# Editing a Minibinder Against a Pentatricopeptide Repeat Protein

A histidine stood among alanine and isoleucine side chains on one helix of the target, a pentatricopeptide repeat-containing protein from Pentapetalae. The starting design was a helical minibinder of 89 residues.

Target sequence: MIRKRTNDRSTNRKQPSSLWKNCNNLRALKQIHANIIIKGFNSNRAALRELIFAGAMTISGVINYAHQMFAQITEPDVFMWNTMIRGSSQSQNPSKVVLLYTQMENRGVKPDKFTLY

Starting binder: MSLFEEVLETFEKYFPGNPEMLKDVKDLFSVMGVTDLDDVEEFIEILSNAVETLAESASDDESDSEIIEINTEMIDELKELLELYKAAS

Predicted complex (target, then binder):
Amino acid sequence: MIRKRTNDRSTNRKQPSSLWKNCNNLRALKQIHANIIIKGFNSNRAALRELIFAGAMTISGVINYAHQMFAQITEPDVFMWNTMIRGSSQSQNPSKVVLLYTQMENRGVKPDKFTLY
Amino acid sequence: MSLFEEVLETFEKYFPGNPEMLKDVKDLFSVMGVTDLDDVEEFIEILSNAVETLAESASDDESDSEIIEINTEMIDELKELLELYKAAS
Repeated sequence: MIRKRTNDRSTNRKQPSSLWKNCNNLRALKQIHANIIIKGFNSNRAALRELIFAGAMTISGVINYAHQMFAQITEPDVFMWNTMIRGSSQSQNPSKVVLLYTQMENRGVKPDKFTLY
Repeated sequence: MSLFEEVLETFEKYFPGNPEMLKDVKDLFSVMGVTDLDDVEEFIEILSNAVETLAESASDDESDSEIIEINTEMIDELKELLELYKAAS
């Protein structure tokens, strides 16, 4: 997906965000995932952050799909790590929190003040 | 040869020399847990909807039209492939 010139606001200001309005279940998450792939013959790092956030934080009951998506991402950034850790904590999966934190450090991604909040 | 392998070959046909696209497709298959014909049918439907969404939001830009045409032709071929496997089962 090609970004517009400005990036001072969330995606809701531009028309590409319309796909996210009713993303409230696994089928819709899969649909957005496919849209990113179809459009993502270019860089789509920001779209991956949104996808991970939706799967881990916004949509209830799909955290397992989010973990599988995250496992496929090459060199996830601090935001993606923190999102998965927070989402796993809210889904009452504490063993996953410990695993994610350990993997984050093992891959050389430095935890920040938001990682274990 | 498996349906999954023929799906990947179809992607290579329409997007030759694009290992990143092929990795993305393999990753999506893995995340979706595609194991049987019903799973492949869901995958193709999701792709078709994604192309329709792109077409509805596309400008008159020539590059958008070309991407939509390529994906539409590929999806039509994937649908034909699925029907062949259904007929054989």

All structures and binding outcomes here were computed, not measured.

In the starting model, binder helix 2 lay across target His33, Ala34 and Ile37 and reached Tyr65, Gln68, Met69 and Gln72. Binder helix 3 paired glutamates with target Arg27 and Lys30, and helix 4 touched target Ile38. Each candidate was made from, and compared with, the best design so far, called the incumbent.

## Phe15→Tyr/Ser30→Thr

When Phe15→Tyr/Ser30→Thr was applied, binding was predicted to strengthen greatly. In a binder loop, Phe15 had made no lasting contact, whereas Tyr15 grazed target Ile38. In helix 2, Ser30 had brushed target Gln72, and Thr30 brushed Gln68 as well. The pose shifted, and binder Leu47 left target Ile38. Such light contacts hardly explained the gain, and neither edit could be credited alone. Both were carried forward.

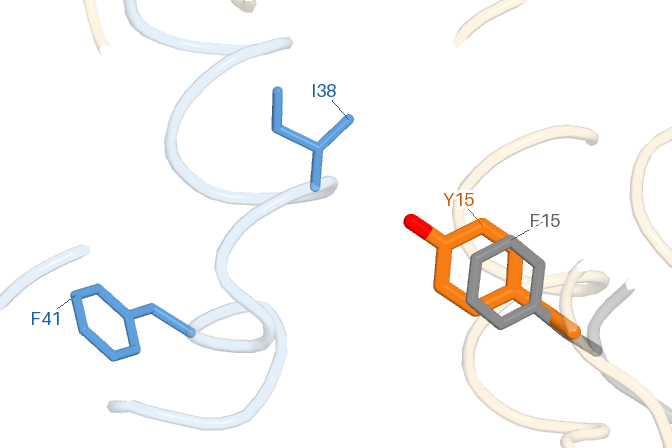
Phe15→Tyr near target Ile38 and Phe41, with the old side chain gray, the new one orange and target residues blue. These views use one predicted model apiece and draw its polar contacts as dashes; some don't hold up in repeat predictions, and the text doesn't count them.

## Leu28→Ile

The Leu28→Ile candidate had weaker predicted binding than the incumbent. From helix 2, leucine had packed against target His33, Ala34 and Ile37; isoleucine lost Ala34. Binder Met21 and Asn71 also lost their packing on target Ile37 and Ile38, respectively. Isoleucine branches closer to the backbone, which may have suited this surface less well. Leu28 stayed.

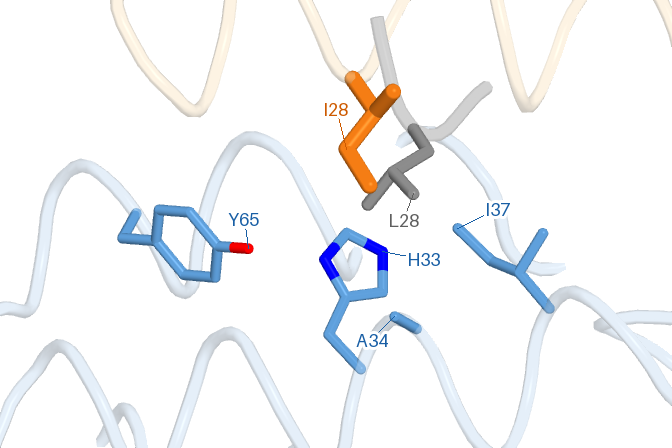
Leu28→Ile beside target His33, Ala34, Ile37 and Tyr65.

## Ser65→Val

The predicted effect of Ser65→Val was neutral. Neither side chain at this helix 4 position held a contact with the target. A salt bridge appeared between binder Glu66 and target Arg3 without evident benefit, and the incumbent stood.

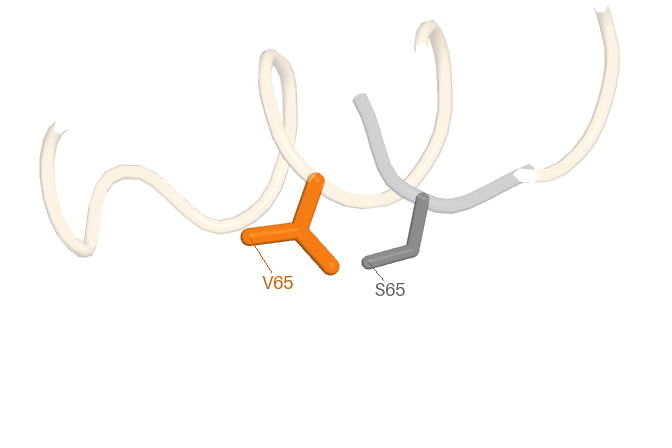
Ser65→Val, with no target residue near enough to draw.

## Leu28→Val/Glu42→Gln/Ala50→Asn

With Leu28→Val/Glu42→Gln/Ala50→Asn, binding was expected to weaken greatly, and no reliable pose emerged. Valine shortened the side chain that had covered target His33, Ala34 and Ile37. In helix 3, glutamine removed the charge paired with target Lys30, and asparagine put a larger, polar group where alanine had fitted against target Ala34 and Asn35. Any of these could have contributed, and none was kept.

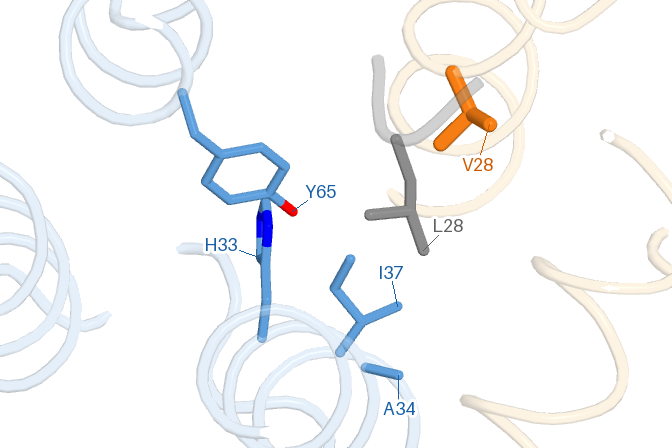
Leu28→Val, laid onto the earlier pose, beside target His33, Ala34, Ile37 and Tyr65.

## Ser57→Ala

The Ser57→Ala candidate was predicted to bind more strongly than the incumbent. Neither residue made steady target contact from helix 3. Elsewhere, binder Tyr15 gained a hydrogen bond to the backbone of target Ile38 and binder Met21 packed on that residue, while binder Ala50 left target Ala34. Alanine favors helices more than serine does, so the benefit may have been indirect. This became the incumbent.

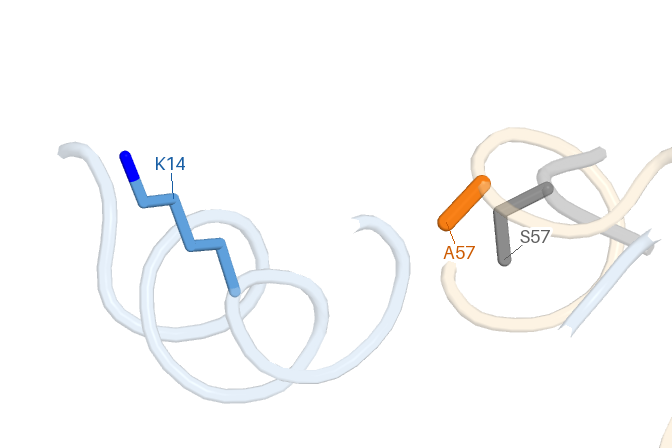
Ser57→Ala with target Lys14.

## Leu54→Phe/Glu56→Ala

The computed effect of Leu54→Phe/Glu56→Ala was strongly detrimental. In helix 3, Phe54 packed on target Lys39 as leucine had, and position 56 made no steady contact in either form. Binder Ala50 regained target Ala34, but binder Tyr15 lost its hydrogen bond and binder Ile67 left target Ile38 and Lys39. The bulkier ring may have displaced these neighbors, although it was not tested alone. The pair was discarded.

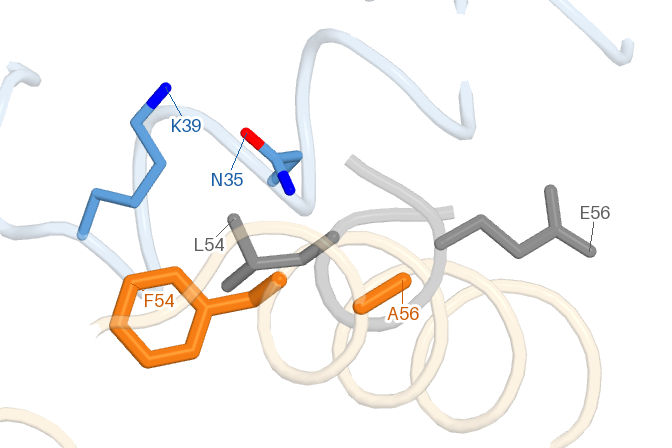
Leu54→Phe/Glu56→Ala with target Asn35 and Lys39.

## Tyr15→Asn

When Tyr15→Asn was applied, binding was predicted to weaken. Tyrosine had hydrogen-bonded to the backbone of target Ile38, while asparagine made no lasting contact. Asparagine can also form hydrogen bonds, but it was probably too short to reach from the loop. Tyr15 was retained.

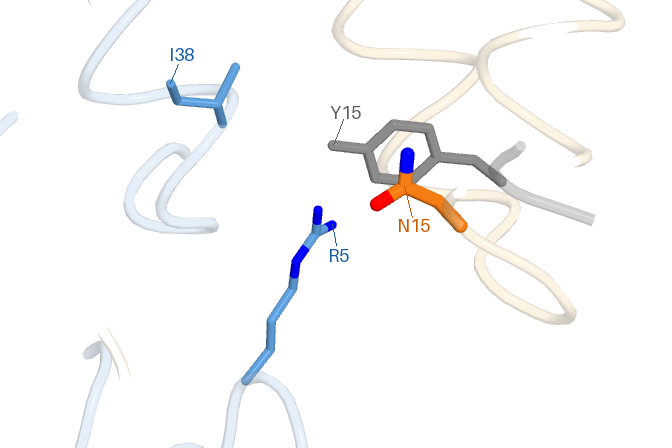
Tyr15→Asn with target Arg5 and Ile38.

## Asp27→Lys/Val31→Lys/Leu54→Ala

For Asp27→Lys/Val31→Lys/Leu54→Ala, predicted binding was far weaker than the incumbent's, and the model could not place the binder with confidence. Binder Asp27 had rested on target Gln72, Val31 against target His33, Tyr65, Gln68 and Met69, and Leu54 on target Lys39. Burying a lysine charge in place of Val31 was plausibly costly, but the charge reversal at 27 and the truncation at 54 could also have mattered. The incumbent remained.

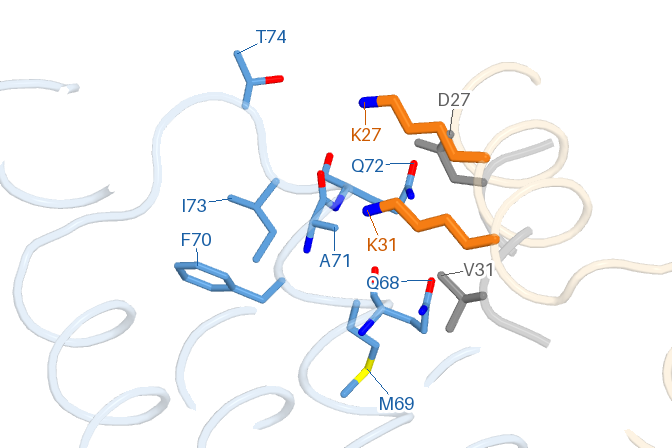
Val31→Lys/Asp27→Lys, laid onto the earlier pose, near target Gln68, Met69 and Gln72.

## Glu45→Asp/Ile46→Glu/Glu62→Trp

The predicted effect of Glu45→Asp/Ile46→Glu/Glu62→Trp was severely unfavorable, leaving no dependable pose. In helix 3, Glu45 had formed a salt bridge with target Arg27, and Ile46 had packed on target Arg27, Lys30 and Gln31. Glu62, in helix 4, had no steady contact. Aspartate may have been too short for the bridge, and glutamate a poor substitute for isoleucine, since even charged target side chains offer nonpolar stems for packing. None of the edits was adopted.

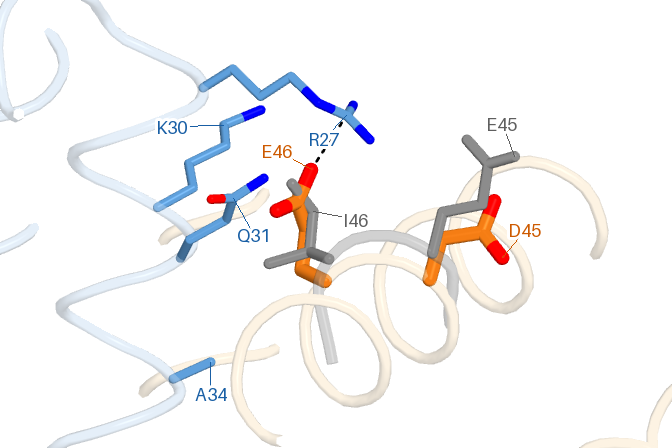
Ile46→Glu/Glu45→Asp with target Arg27, Lys30, Gln31 and Ala34.

## Glu20→Ala/Asp24→Met/Leu28→Met

With Glu20→Ala/Asp24→Met/Leu28→Met, all in helix 2, binding was expected to strengthen. Ala20 packed on target Asn42, where glutamate had made no steady contact. Asp24 had touched target Ile37 and hydrogen-bonded to Asn42; Met24 gave up that bond but packed against target His33, Ile36, Ile37, Asn42, Leu48 and Met69. Met28 kept target His33 and exchanged Ala34 and Ile37 for Lys30.

The pose shifted. Binder Phe11 gained target Ile37, binder Met21 moved from target Ile38 to Asn42, and binder Lys23 bonded to the backbone of target Gln72. Binder Tyr15 lost its hydrogen bond, and binder Val31 left target His33. A flexible, nonpolar side chain filling the hydrophobic patch was an attractive explanation, though Met24 was not tested in isolation. All three edits were carried forward.

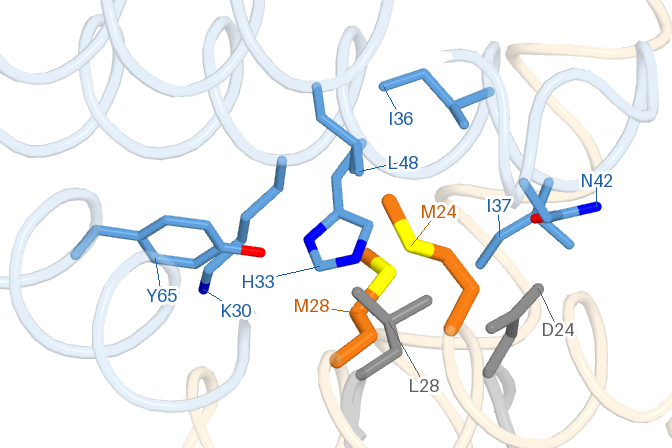
Asp24→Met/Leu28→Met among target Lys30, His33, Ile36, Ile37, Asn42, Leu48 and Tyr65.

## Met28→Ala/Val31→Ile

The Met28→Ala/Val31→Ile candidate fell far below the incumbent in predicted binding. Met28 had packed on target Lys30 and His33, but alanine only skimmed His33 and Ile37. Ile31 kept valine's partners, target Tyr65, Gln68 and Met69. Binder Met32 gained target His33 and Tyr65, while binder Phe11 left target Ile37, and Ala20 and Met21 left target Asn42. Lost bulk at 28 was a likely cause, though Ile31 may have shared the blame. Neither edit was kept.

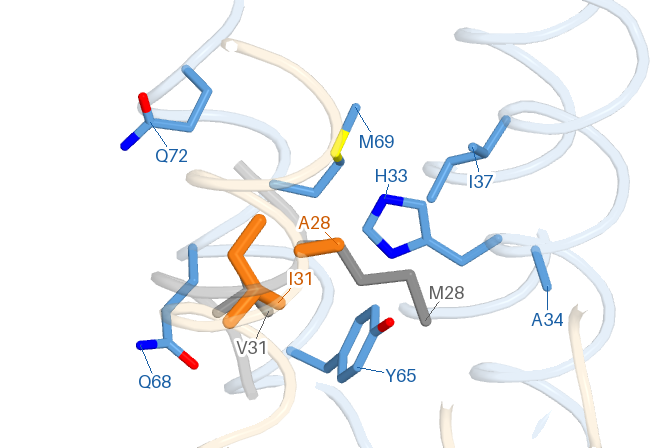
Val31→Ile/Met28→Ala with target His33, Ala34, Ile37, Tyr65, Gln68, Met69 and Gln72.

## Leu47→Trp

The computed effect of Leu47→Trp was detrimental. From helix 3, leucine had touched target Ala34, and tryptophan added Ile37 and Ile38. Binder Asn49 also gained a hydrogen bond to target Gln31. However, binder Phe11, Met21 and Met24 lost target Ile37, Asn42 and Leu48, respectively. The large ring seemed to gain local contact at the expense of the fit elsewhere, and Leu47 stayed.

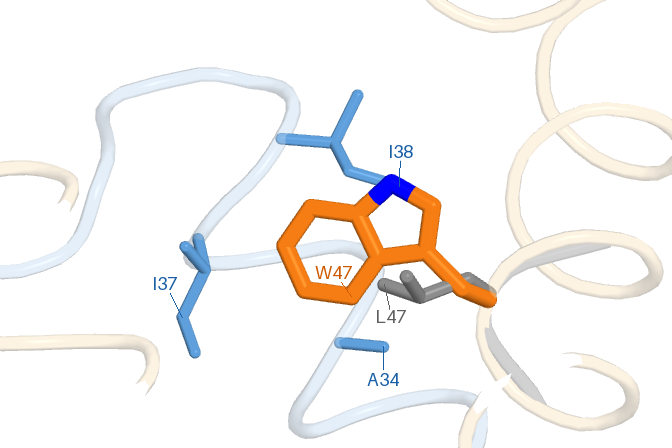
Leu47→Trp, with the old binder laid onto the new pose, beside target Ala34, Ile37 and Ile38.

## Ala20→Ser

When Ala20→Ser was applied, predicted binding remained about the same. Serine kept alanine's contact with target Asn42 and added Ser43. This polar target loop apparently accepted either small side chain, and the incumbent kept Ala20.

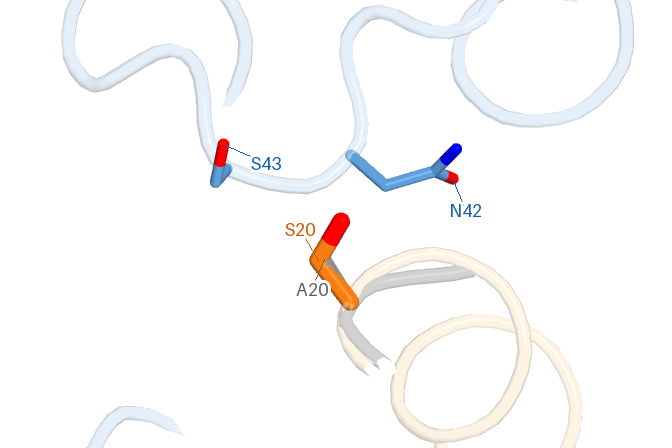
Ala20→Ser beside target Asn42 and Ser43.

## Asp64→Glu

The Asp64→Glu candidate was on par with the incumbent in predicted binding. The edit preserved the charge at a helix 4 position that had no steady target contact before or after. It was not carried forward.

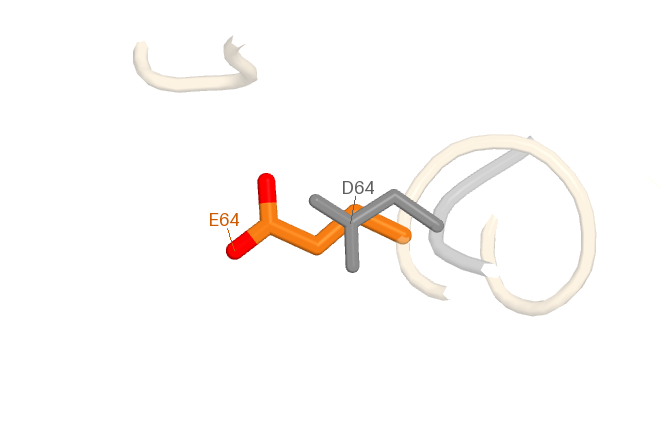
Asp64→Glu, with no target residue within drawing range.

## Asp27→Gly/Val31→Ile

The predicted effect of Asp27→Gly/Val31→Ile was unfavorable. Asp27 had packed on target Met69 and Gln72, whereas glycine only grazed His33, Tyr65 and Met69. Ile31 kept target Tyr65 but traded Gln68 and Met69 for Leu26, Leu29 and Val62. Binder Lys23 lost its backbone bond to target Gln72, and binder Ala20 and Met21 left target Asn42. Glycine may have loosened helix 2, or isoleucine may have reseated it. Both edits were dropped.

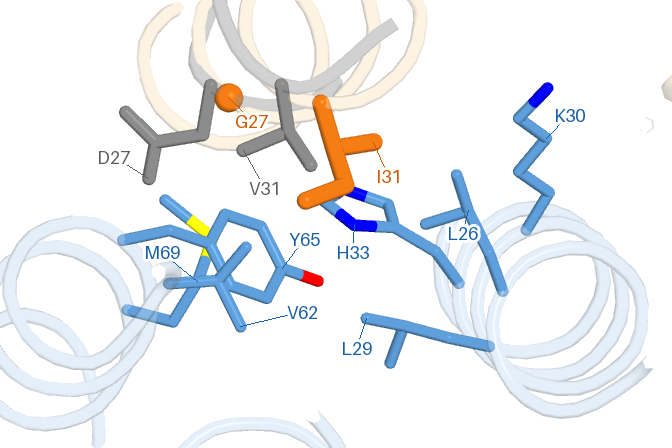
Val31→Ile/Asp27→Gly, with the old binder laid onto the new pose, near target Leu26, Leu29, His33, Val62, Tyr65 and Met69.

## Met32→Leu/Glu45→Gln/Asn71→Asp

With Met32→Leu/Glu45→Gln/Asn71→Asp, binding was expected to weaken sharply. Leu32, in helix 2, still packed on target Lys30, but neutral Gln45 lost the salt bridge to target Arg27. In helix 4, Asn71 had packed on target Ile38 and hydrogen-bonded to its backbone; aspartate, whose charged side chain cannot donate such a bond, merely brushed it. These polar losses probably outweighed new packing elsewhere, including binder Leu47 on target Ile38, though their shares could not be separated. The incumbent held.

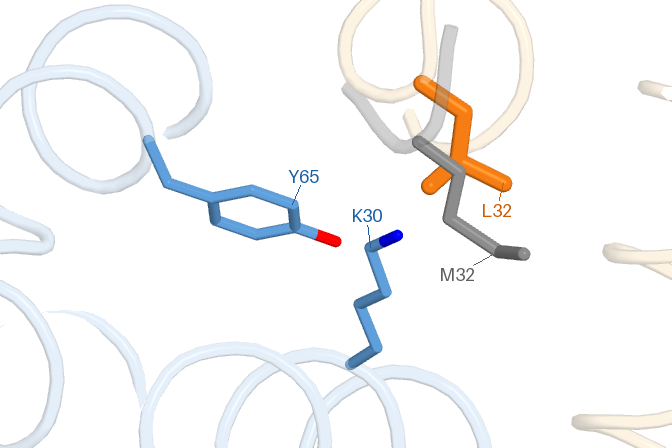
Met32→Leu with target Lys30 and Tyr65.

## Met21→Tyr/Glu45→Asn/Leu47→Lys

The Met21→Tyr/Glu45→Asn/Leu47→Lys candidate was predicted to bind far more weakly than the incumbent and had no trustworthy pose. Tyrosine put a rigid ring where methionine had fitted against target Ile37 and Asn42. Asparagine removed the charge facing target Arg27, and lysine brought a charge to the nonpolar contact with target Ala34. Each was a plausible liability, and none was retained.

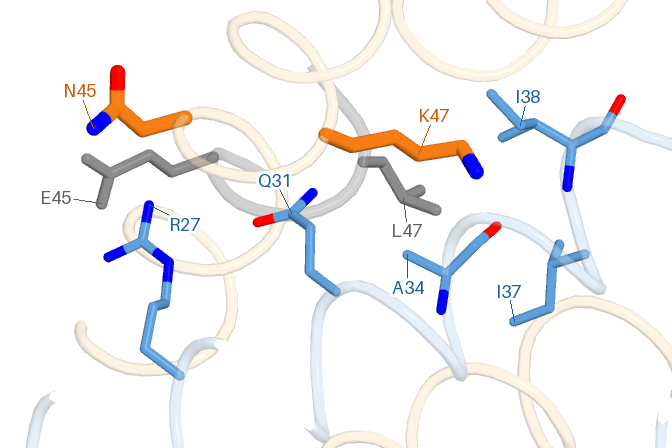
Leu47→Lys/Glu45→Asn, laid onto the earlier pose, near target Arg27, Gln31, Ala34, Ile37 and Ile38.

## Ala20→Ile/Met24→Arg/Ile67→Pro

The computed effect of Ala20→Ile/Met24→Arg/Ile67→Pro was strongly detrimental. Ile20 lost alanine's contact with target Asn42. Arg24 hydrogen-bonded to the backbone of target Ile37 but gave up methionine's broad packing. Ile67 had grazed target Ile38, whereas Pro67 packed on Lys39 and may have distorted binder helix 4. The pose shifted, and binder Phe11, Met21 and Lys23 lost contacts. Vacating the hydrophobic patch probably contributed, and the edits were rejected.

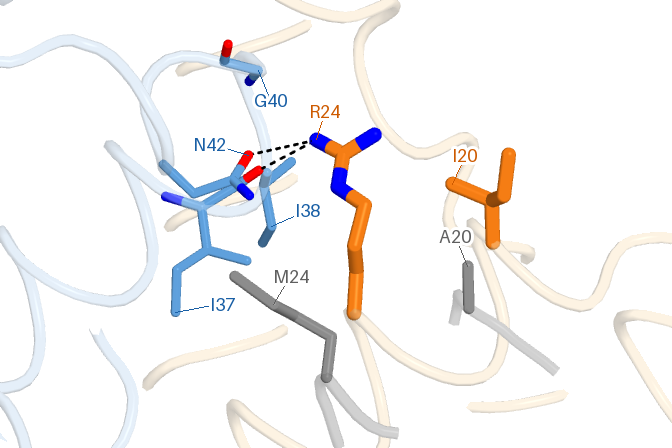
Met24→Arg/Ala20→Ile, with the old binder laid onto the new pose, near target Ile37, Ile38, Gly40 and Asn42.

## The final design and the target's preferences

The best design carried Phe15→Tyr/Glu20→Ala/Asp24→Met/Leu28→Met/Ser30→Thr/Ser57→Ala. Its interface was modelled with confidence, and its predicted binding was far stronger than that of the start.

Final binder: MSLFEEVLETFEKYYPGNPAMLKMVKDMFTVMGVTDLDDVEEFIEILSNAVETLAEAASDDESDSEIIEINTEMIDELKELLELYKAAS

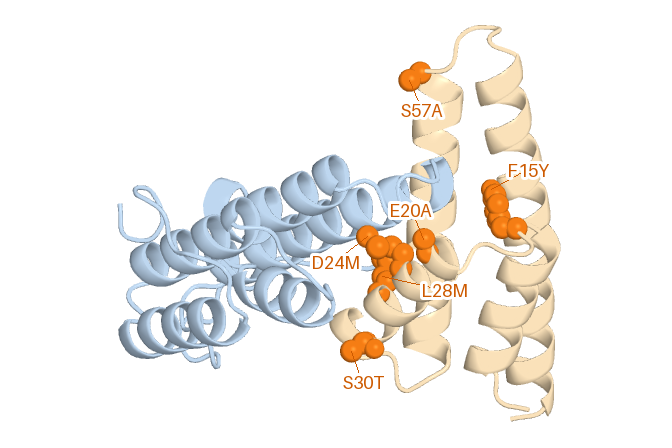
The final complex, with the target pale blue, the binder pale orange and the side chains that differ from the start as orange spheres.

The predictions favored a nonpolar center on binder helix 2: Met24 against target His33, Ile36, Ile37, Leu48 and Met69, Met28 against target Lys30 and His33, and compact Val31 against target Tyr65, Gln68 and Met69. Binder Phe11, Met21 and Val25 helped cover target Ile37. On helix 3, Ile46, Leu47 and Ala50 continued the nonpolar surface along the target helix.

Around this center, the favored designs had glutamates at binder positions 42 and 45 facing target Lys30 and Arg27, a hydrogen-bond donor at 71 for the backbone of target Ile38, and a small residue at 20 beside target Asn42. Tyrosine at 15 outperformed asparagine, although its hydrogen bond was absent from the final model, and alanine at 57 outperformed serine. The edits at binder positions 64 and 65 made little difference.

Single edits argued against isoleucine at 28 and tryptophan at 47. Less certainly, because the edits came in groups, the predictions advised against charges at binder positions 24, 31, 46 and 47, small residues at 28, isoleucine at 31, and shortening or neutralizing Glu45.